Side-chain substitutions in a minibinder against a Bacteroidota cupin

The binder covered two adjoining surfaces of its target, a cupin from Bacteroidota. One was a largely hydrophobic patch of strands bordered by polar loops, and the other was a C-terminal helix that displayed valines among charged residues. All structures and effects on binding described here were computed, and none was measured.

Target sequence: MEVASFNEDLQFGDKISTKVILESPFSKEIRILLKEGQVMKEHKTNFPIVVQVLEGEIDFGAEGEVHNFKSGGIVALEGNIPHDLTAIKDSVVRLTLSKSDQVERVENVVKESNK

Starting binder sequence: SAALEEARRRLRPELRGEMEKSIRKYLEFAREYGASRGERRELLEAYRGYFLDALDTAVYLAFIEEQEVSAREMEALKAELAREFGREFEAAGQ

Predicted starting complex, target first:
Amino acid sequence: MEVASFNEDLQFGDKISTKVILESPFSKEIRILLKEGQVMKEHKTNFPIVVQVLEGEIDFGAEGEVHNFKSGGIVALEGNIPHDLTAIKDSVVRLTLSKSDQVERVENVVKESNK
Amino acid sequence: SAALEEARRRLRPELRGEMEKSIRKYLEFAREYGASRGERRELLEAYRGYFLDALDTAVYLAFIEEQEVSAREMEALKAELAREFGREFEAAGQ
């Protein structure tokens, strides 16, 4: 069992900060801290993601839409979809990156072949 | 730029660690289960993919933190690092 908290050592600064809070078998759970007015410029990752506002307020932009989220707001995106994020207030944001199980699958095939 | 060089300086040690871990696990597994030449190729590709995923994550987070680096510069850095560490995976497959 892995246990952690998104709320320890919250330090908002002149740069957006990220921290891997927890790594599970199927995800990386990352905290993003944004001070009011800070902007995550449009970018993308290969992974499907979930973004959730734990505290604060953001504008989340993707696919030609902009959605305002307060605490509890959540969005899911497929991999490789460009997105941006603007902090309307100081915000604690949870980012979930999915993980592939490809290594495990190939390993299982090799184990099966050599029994 | 200074921001790009700082990102490179932070990323290289982290990614070298991830690469070395990935290669070590590949070699240990392949030896333990007596993987054939074809199976070793499949395993290496899977572990390389795992490393490239770690690379994508590291660059994504670095870009979030380094507001003065353009997306184009970060994509170029990602490609640079992928080529650099990719040669190590080819060596491990020999």

In the 94-residue starting design, helix 1 and the early part of helix 2 lay against the target's helix, from Val103 to Asn114. The remainder of helix 2 crossed the strands and their flanking loops, and the binder's following loop ran alongside target Lys41. Each mutant was compared with its parent, the best design up to that point.

The E65L substitution, at the end of helix 2, made predicted binding much weaker. Binder Glu65 had rested against target Thr18 and hydrogen-bonded to both its side chain and its backbone. Leucine can form neither bond, and the mutant could not be placed reliably on the target. Loss of this polar anchor may have been costly in the starting design, although that need not hold for every replacement or parent.

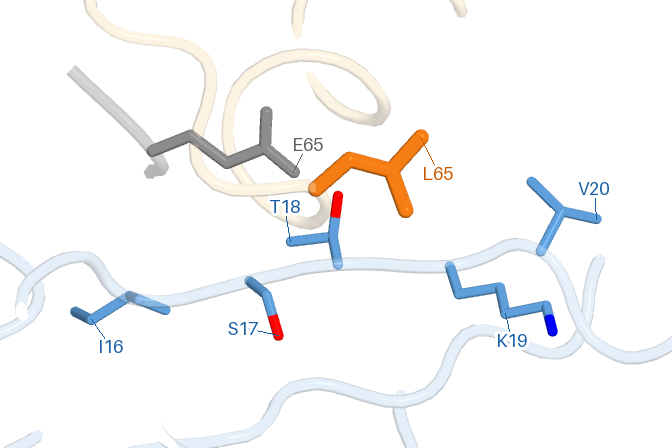
E65L overlaid on the parent's pose near target Ile16, Ser17 and Thr18, with the old side chain gray, the new one orange and target residues blue. In every panel, a dashed line is a polar contact in that particular model; the text goes by what most predictions agree on, which may be fewer bonds.

Together, F29M and D56N were strongly disfavored by the calculation. In the parent, Phe29 of helix 1 lay against target Glu107, Val110 and Lys111, while Asp56 of helix 2 hydrogen-bonded to target Thr45 and the backbone of Asn46. The pair removed an aromatic ring and a negative charge, but no dependable complex emerged and their effects could not be separated.

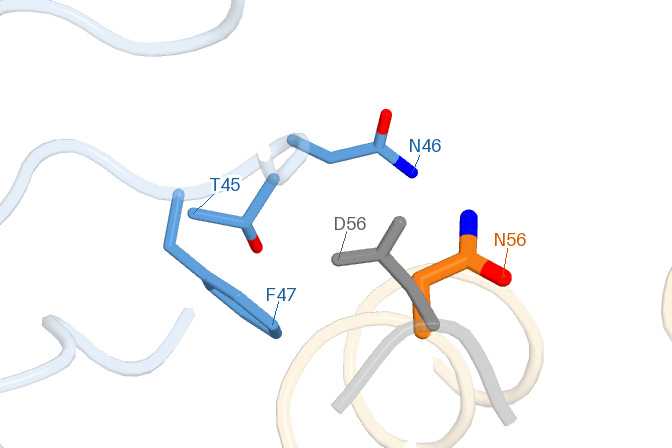
D56N superimposed on the parent's pose beside target Thr45, Asn46 and Phe47.

D56E alone was predicted to diminish binding sharply, and it left the binder's position uncertain. Because glutamate retains the charge of aspartate, the extra methylene was the likely difficulty, perhaps carrying the carboxylate out of register with target Thr45 and Asn46.

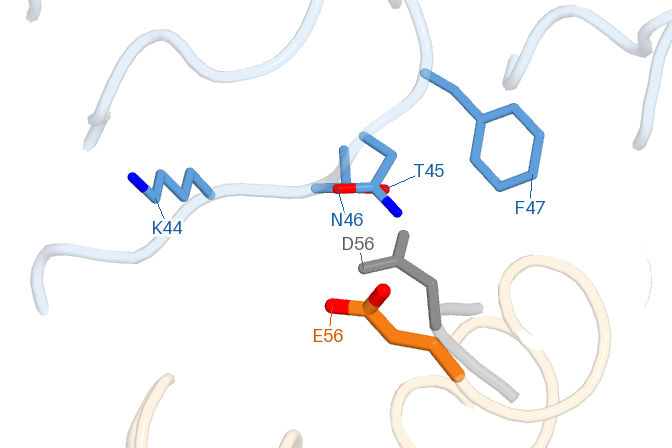
D56E laid onto the parent's pose next to the target loop from Lys44 to Phe47.

The mutant carrying F29I and Q67V was inferior by the score. Binder Ile29 still met target Glu107 but no longer reached Val110 or Lys111, as might be expected of a shorter, branched side chain. In the binder's loop, Val67 preserved the backbone hydrogen bond to target Lys41, although nearby Ile64 lost contact with target Ile32. Either substitution could have been responsible.

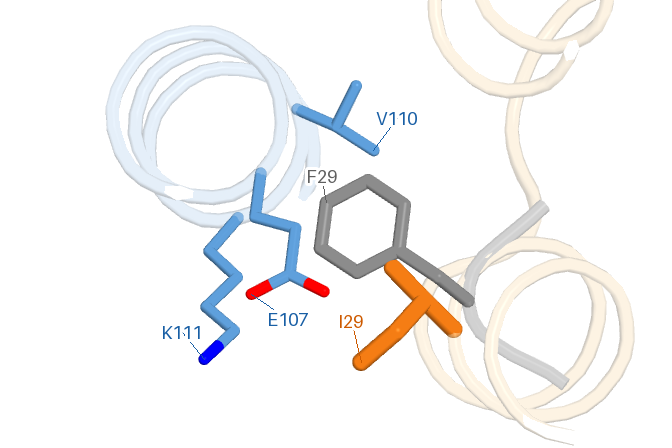
F29I with target Glu107, Val110 and Lys111.

Combining Y60W with E65V was expected to reduce affinity greatly. Binder Tyr60 had sat among target His43, Lys44, Thr45, Leu95 and Leu97 and hydrogen-bonded to His83. Tryptophan is bulkier and lacks the hydroxyl, while valine cannot reproduce the bonds from Glu65 to target Thr18. Without a trustworthy model of the complex, both explanations remained open.

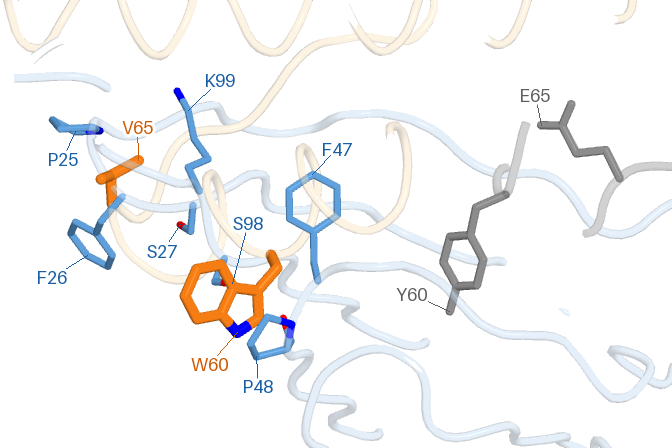
The Y60W, E65V mutant overlaid on the parent's pose, with target residues including Phe26, Phe47, Pro48 and Lys99.

With D53L and L61H, both in helix 2, predicted binding was weaker. Leu53 kept the contact with target Phe47 and added Lys99, whereas His61 gained a hydrogen bond to target Thr18 but gave up Ile30. Binder Asp56 and Tyr60 also lost their respective hydrogen bonds to target Thr45 and His83. A polar ring may have suited the hydrophobic strands poorly, though L61H was not tested alone.

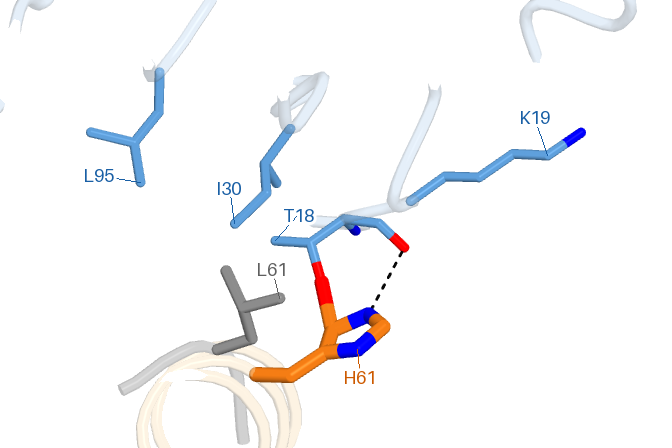
L61H among target Thr18, Ile30 and Leu95.

The pair E42L and D53F was predicted to boost binding. Binder position 42 only grazed target Val106, before and after. In contrast, where Asp53 had met only target Phe47, Phe53 also reached Lys28, Leu97, Ser98 and Lys99, and binder Thr57 picked up Lys28 as well. The ring plausibly covered nonpolar surface that aspartate had left exposed, although Leu42 may have contributed. Both substitutions were carried into the new parent.

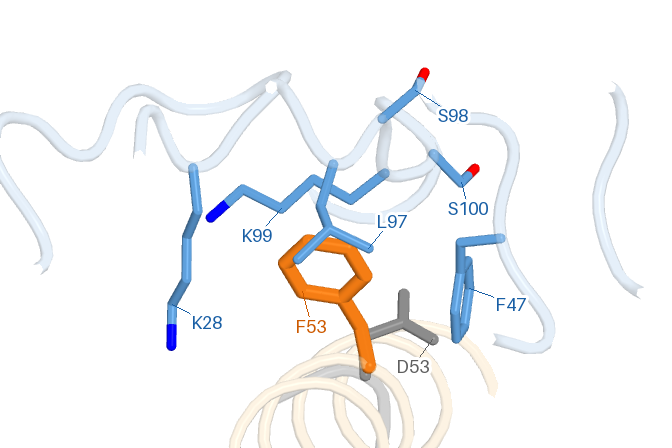
D53F surrounded by target Lys28, Phe47, Leu97, Ser98 and Lys99.

Y33Q, in helix 1, left predicted binding essentially unchanged. Tyr33 had leaned on target Lys111, whereas Gln33 touched Val110 and hydrogen-bonded through its backbone to Asn114. Hydrogen bonds from binder Glu39 to target Asn114 and from binder Asp56 to the side chain of target Asn46 disappeared, so gains and losses may have balanced. The parent was retained.

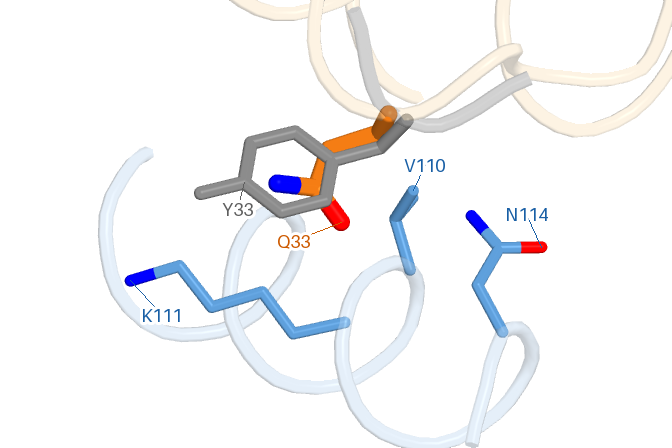
Y33Q near target Val110, Lys111 and Asn114.

Y33F was neither favored nor disfavored by the calculation and was not kept. The ring stayed against target Lys111, and the backbone gained a hydrogen bond to Asn114. The tyrosine hydroxyl therefore appeared dispensable.

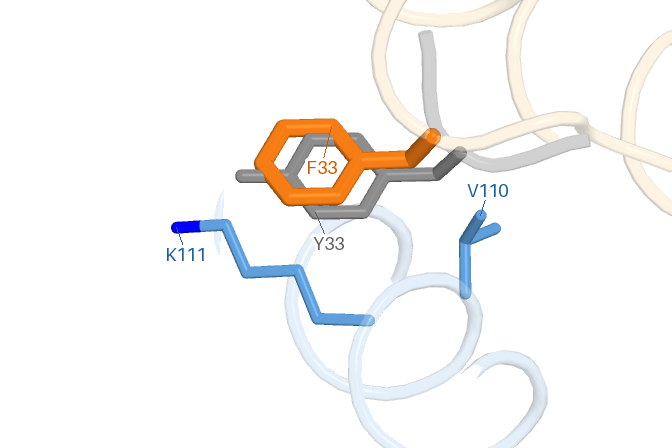
Y33F beside target Val110 and Lys111.

The D56V mutant was far inferior by the score, and its placement on the target was unresolved. In this parent, Asp56 hydrogen-bonded to target Thr45 and Asn46 and touched Phe47. Valine offers that loop no polar group, and its branching near the backbone is unfavorable in a helix, so shape may have mattered as well as the missing bonds.

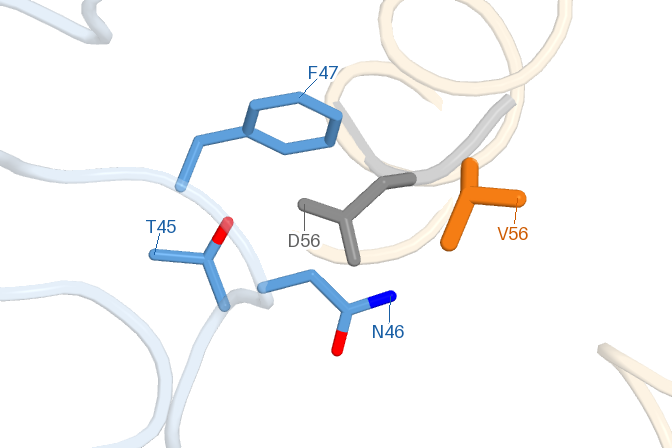
D56V superimposed on the parent's pose, with target Thr45, Asn46 and Phe47.

Y33T with E65M had little effect on expected affinity, and neither was adopted. Thr33 made only glancing contact with the target helix, and Met65 merely brushed target Lys15, Ile16 and Thr18. The hydrogen bonds of Glu65 were thus not essential in this setting. Flexible methionine may have been easier to accommodate than leucine or valine, or this parent may have tolerated the loss better.

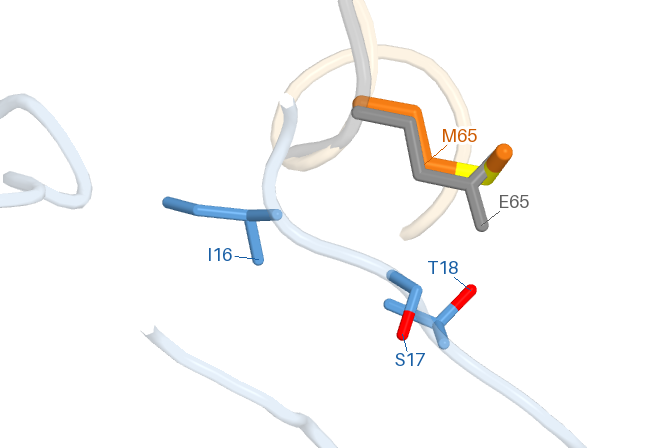
E65M alongside target Ile16, Ser17 and Thr18.

L42R and Y60W were jointly predicted to diminish binding. Arg42 remained at the fringe, near target Val106. Trp60 hydrogen-bonded to target His43 and reached Ile49, but it lost Lys44 and His83, while binder Asp56 lost its bonds to the side chains of target Thr45 and Asn46. These changes suggested that the larger ring disturbed its neighbors, without excluding an effect of Arg42.

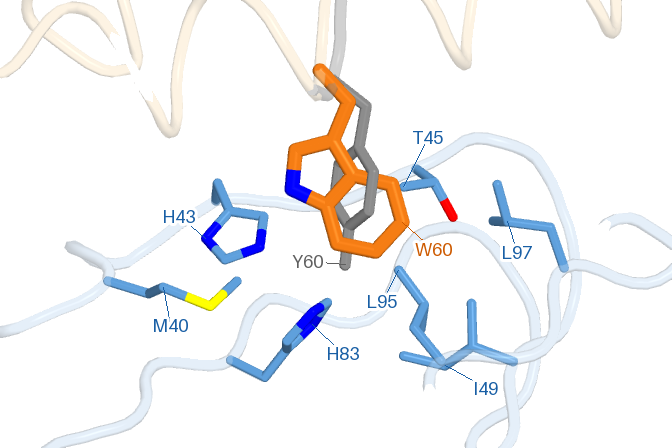
Y60W among target His43, Thr45, Ile49, His83, Leu95 and Leu97.

L43I, in helix 2, was about equal to the parent by the score and was set aside. Isoleucine maintained the contacts with target Val106 and Val110 while releasing Glu107. Covering the valines seemed sufficient at this position.

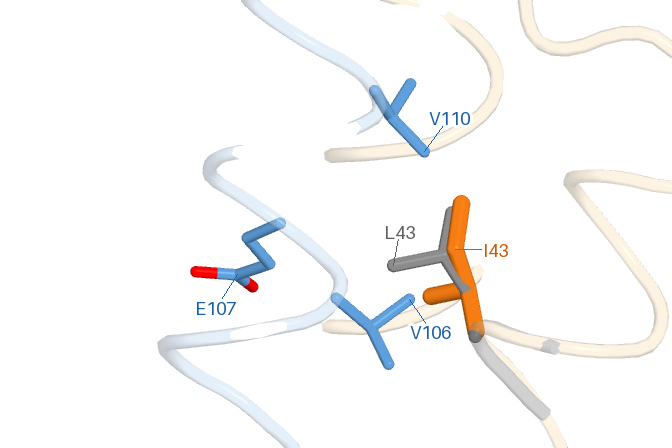
L43I facing target Val106, Glu107 and Val110.

The loop substitution E66N was expected to enhance affinity. Glu66 had formed a salt bridge with target Lys15, which Asn66 scarcely reached, and binder Thr57 also parted from target Lys28. The contacts did not explain the improvement. This mutant became the parent.

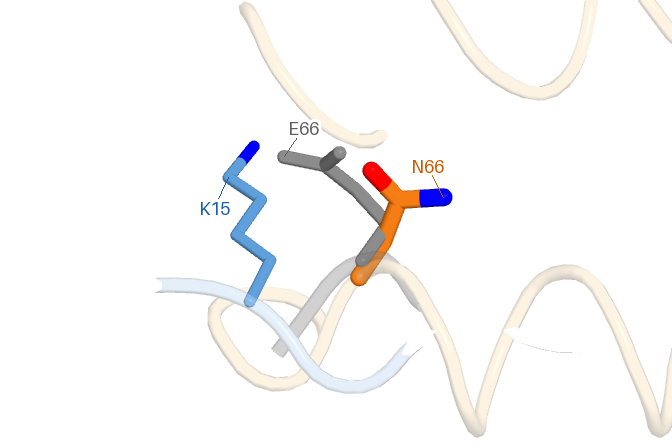
E66N with target Lys15.

The combination of Y50R, F53D and A71S gave stronger predicted binding. In the parent, Tyr50 of helix 2 hydrogen-bonded to target Glu23 and lay against Lys99; Arg50 instead formed a salt bridge with Asp101 and touched Val103. In helix 3, Ser71 hydrogen-bonded to the backbone of target Glu42, which alanine had hardly contacted. The restored Asp53 met only target Phe47. The new polar interactions may have outweighed the loss of the ring, but no substitution was isolated. All three passed into the new parent.

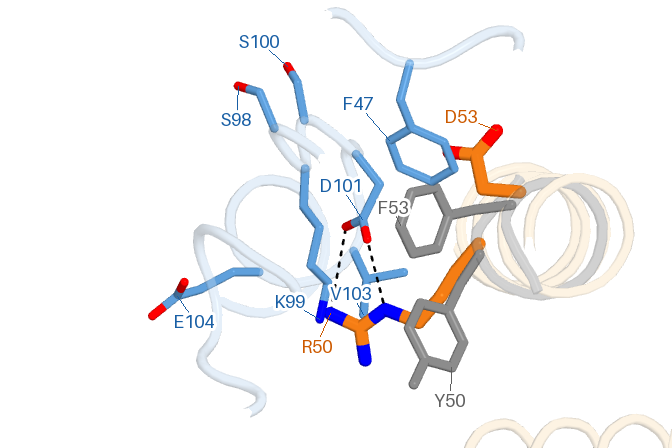
F53D and Y50R with target Phe47, Lys99, Asp101 and Val103.

The calculation disfavored Q67R. Binder Gln67 had nestled against target Met40 and Lys41 and hydrogen-bonded to the backbone of the latter. Arg67 kept only the bond from its own backbone to Lys41. Binder Ile64 also lost target Ile32, and binder Glu68 lost its salt bridge with target Lys15. A long, positive side chain was probably a poor match for this lysine-flanked site.

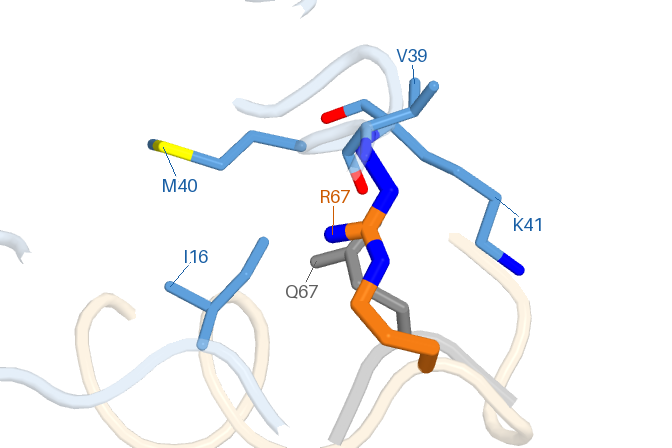
Q67R near target Ile16, Val39, Met40 and Lys41.

D56K made no appreciable difference to predicted binding and was not retained. Lys56 abandoned the hydrogen bonds to target Thr45 and Asn46 and lay against Phe47. Meanwhile, binder Tyr60 switched its hydrogen bond from target His83 to His43, and binder Asn66 gained one to target Lys15. Aspartate was therefore not strictly required. Lysine may have allowed an arrangement unavailable to asparagine, glutamate or valine, although those were tested in different parents.

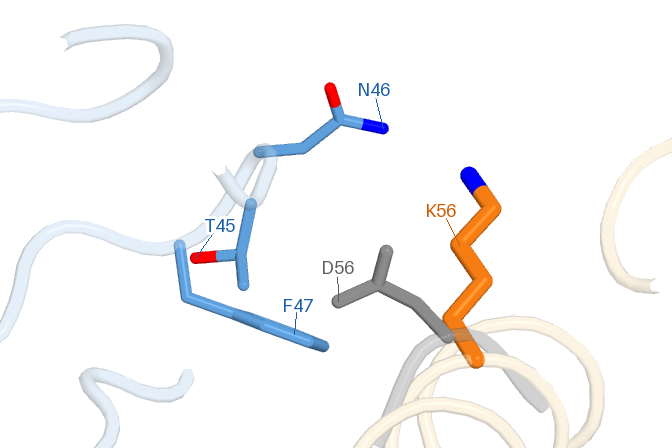
D56K beside target Thr45, Asn46 and Phe47.

The best design overall was the mutant produced by Y50R, F53D and A71S. It differed from the start by E42L, Y50R, E66N and A71S, position 53 having returned to aspartate. Its predicted binding was much stronger than that of the starting design, and its interface was modelled with confidence.

Final binder sequence: SAALEEARRRLRPELRGEMEKSIRKYLEFAREYGASRGERRLLLEAYRGRFLDALDTAVYLAFIENQEVSSREMEALKAELAREFGREFEAAGQ

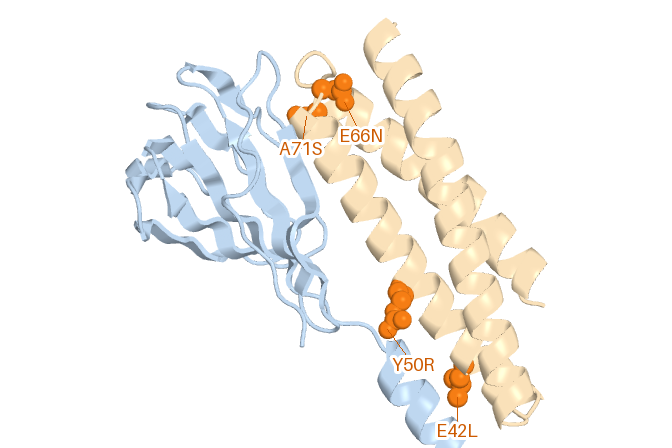
The whole final complex, with the target pale blue, the binder pale orange and side chains that differ from the start as orange spheres.

Taken together, the predictions favored a binder that covered both target surfaces with nonpolar side chains and met the bordering loops with polar ones. Against the target helix, this meant an aromatic Phe29 and either leucine or isoleucine at position 43, while position 33 tolerated varied chemistry. Over the strands, the preferred design placed Tyr60 by target His43 and His83, with hydrophobic Leu61 and Ile64 against target Ile30 and Ile32. Around the edge, the favored set comprised Arg50 opposite target Asp101, Ser71 by the backbone of target Glu42, and neutral amides at positions 66 and 67. Both phenylalanine and aspartate at position 53 appeared in favored combinations.

Asp56 and Glu65 were the safest partners for target Thr45 and Thr18, respectively, although Lys56 and Met65 were tolerated in later parents. The calculations argued directly against glutamate or valine at 56, leucine at 65 and arginine at 67. With less certainty, because each came with another substitution, they also argued against replacing Phe29, and against asparagine at 56, tryptophan at 60, histidine at 61 and valine at 65.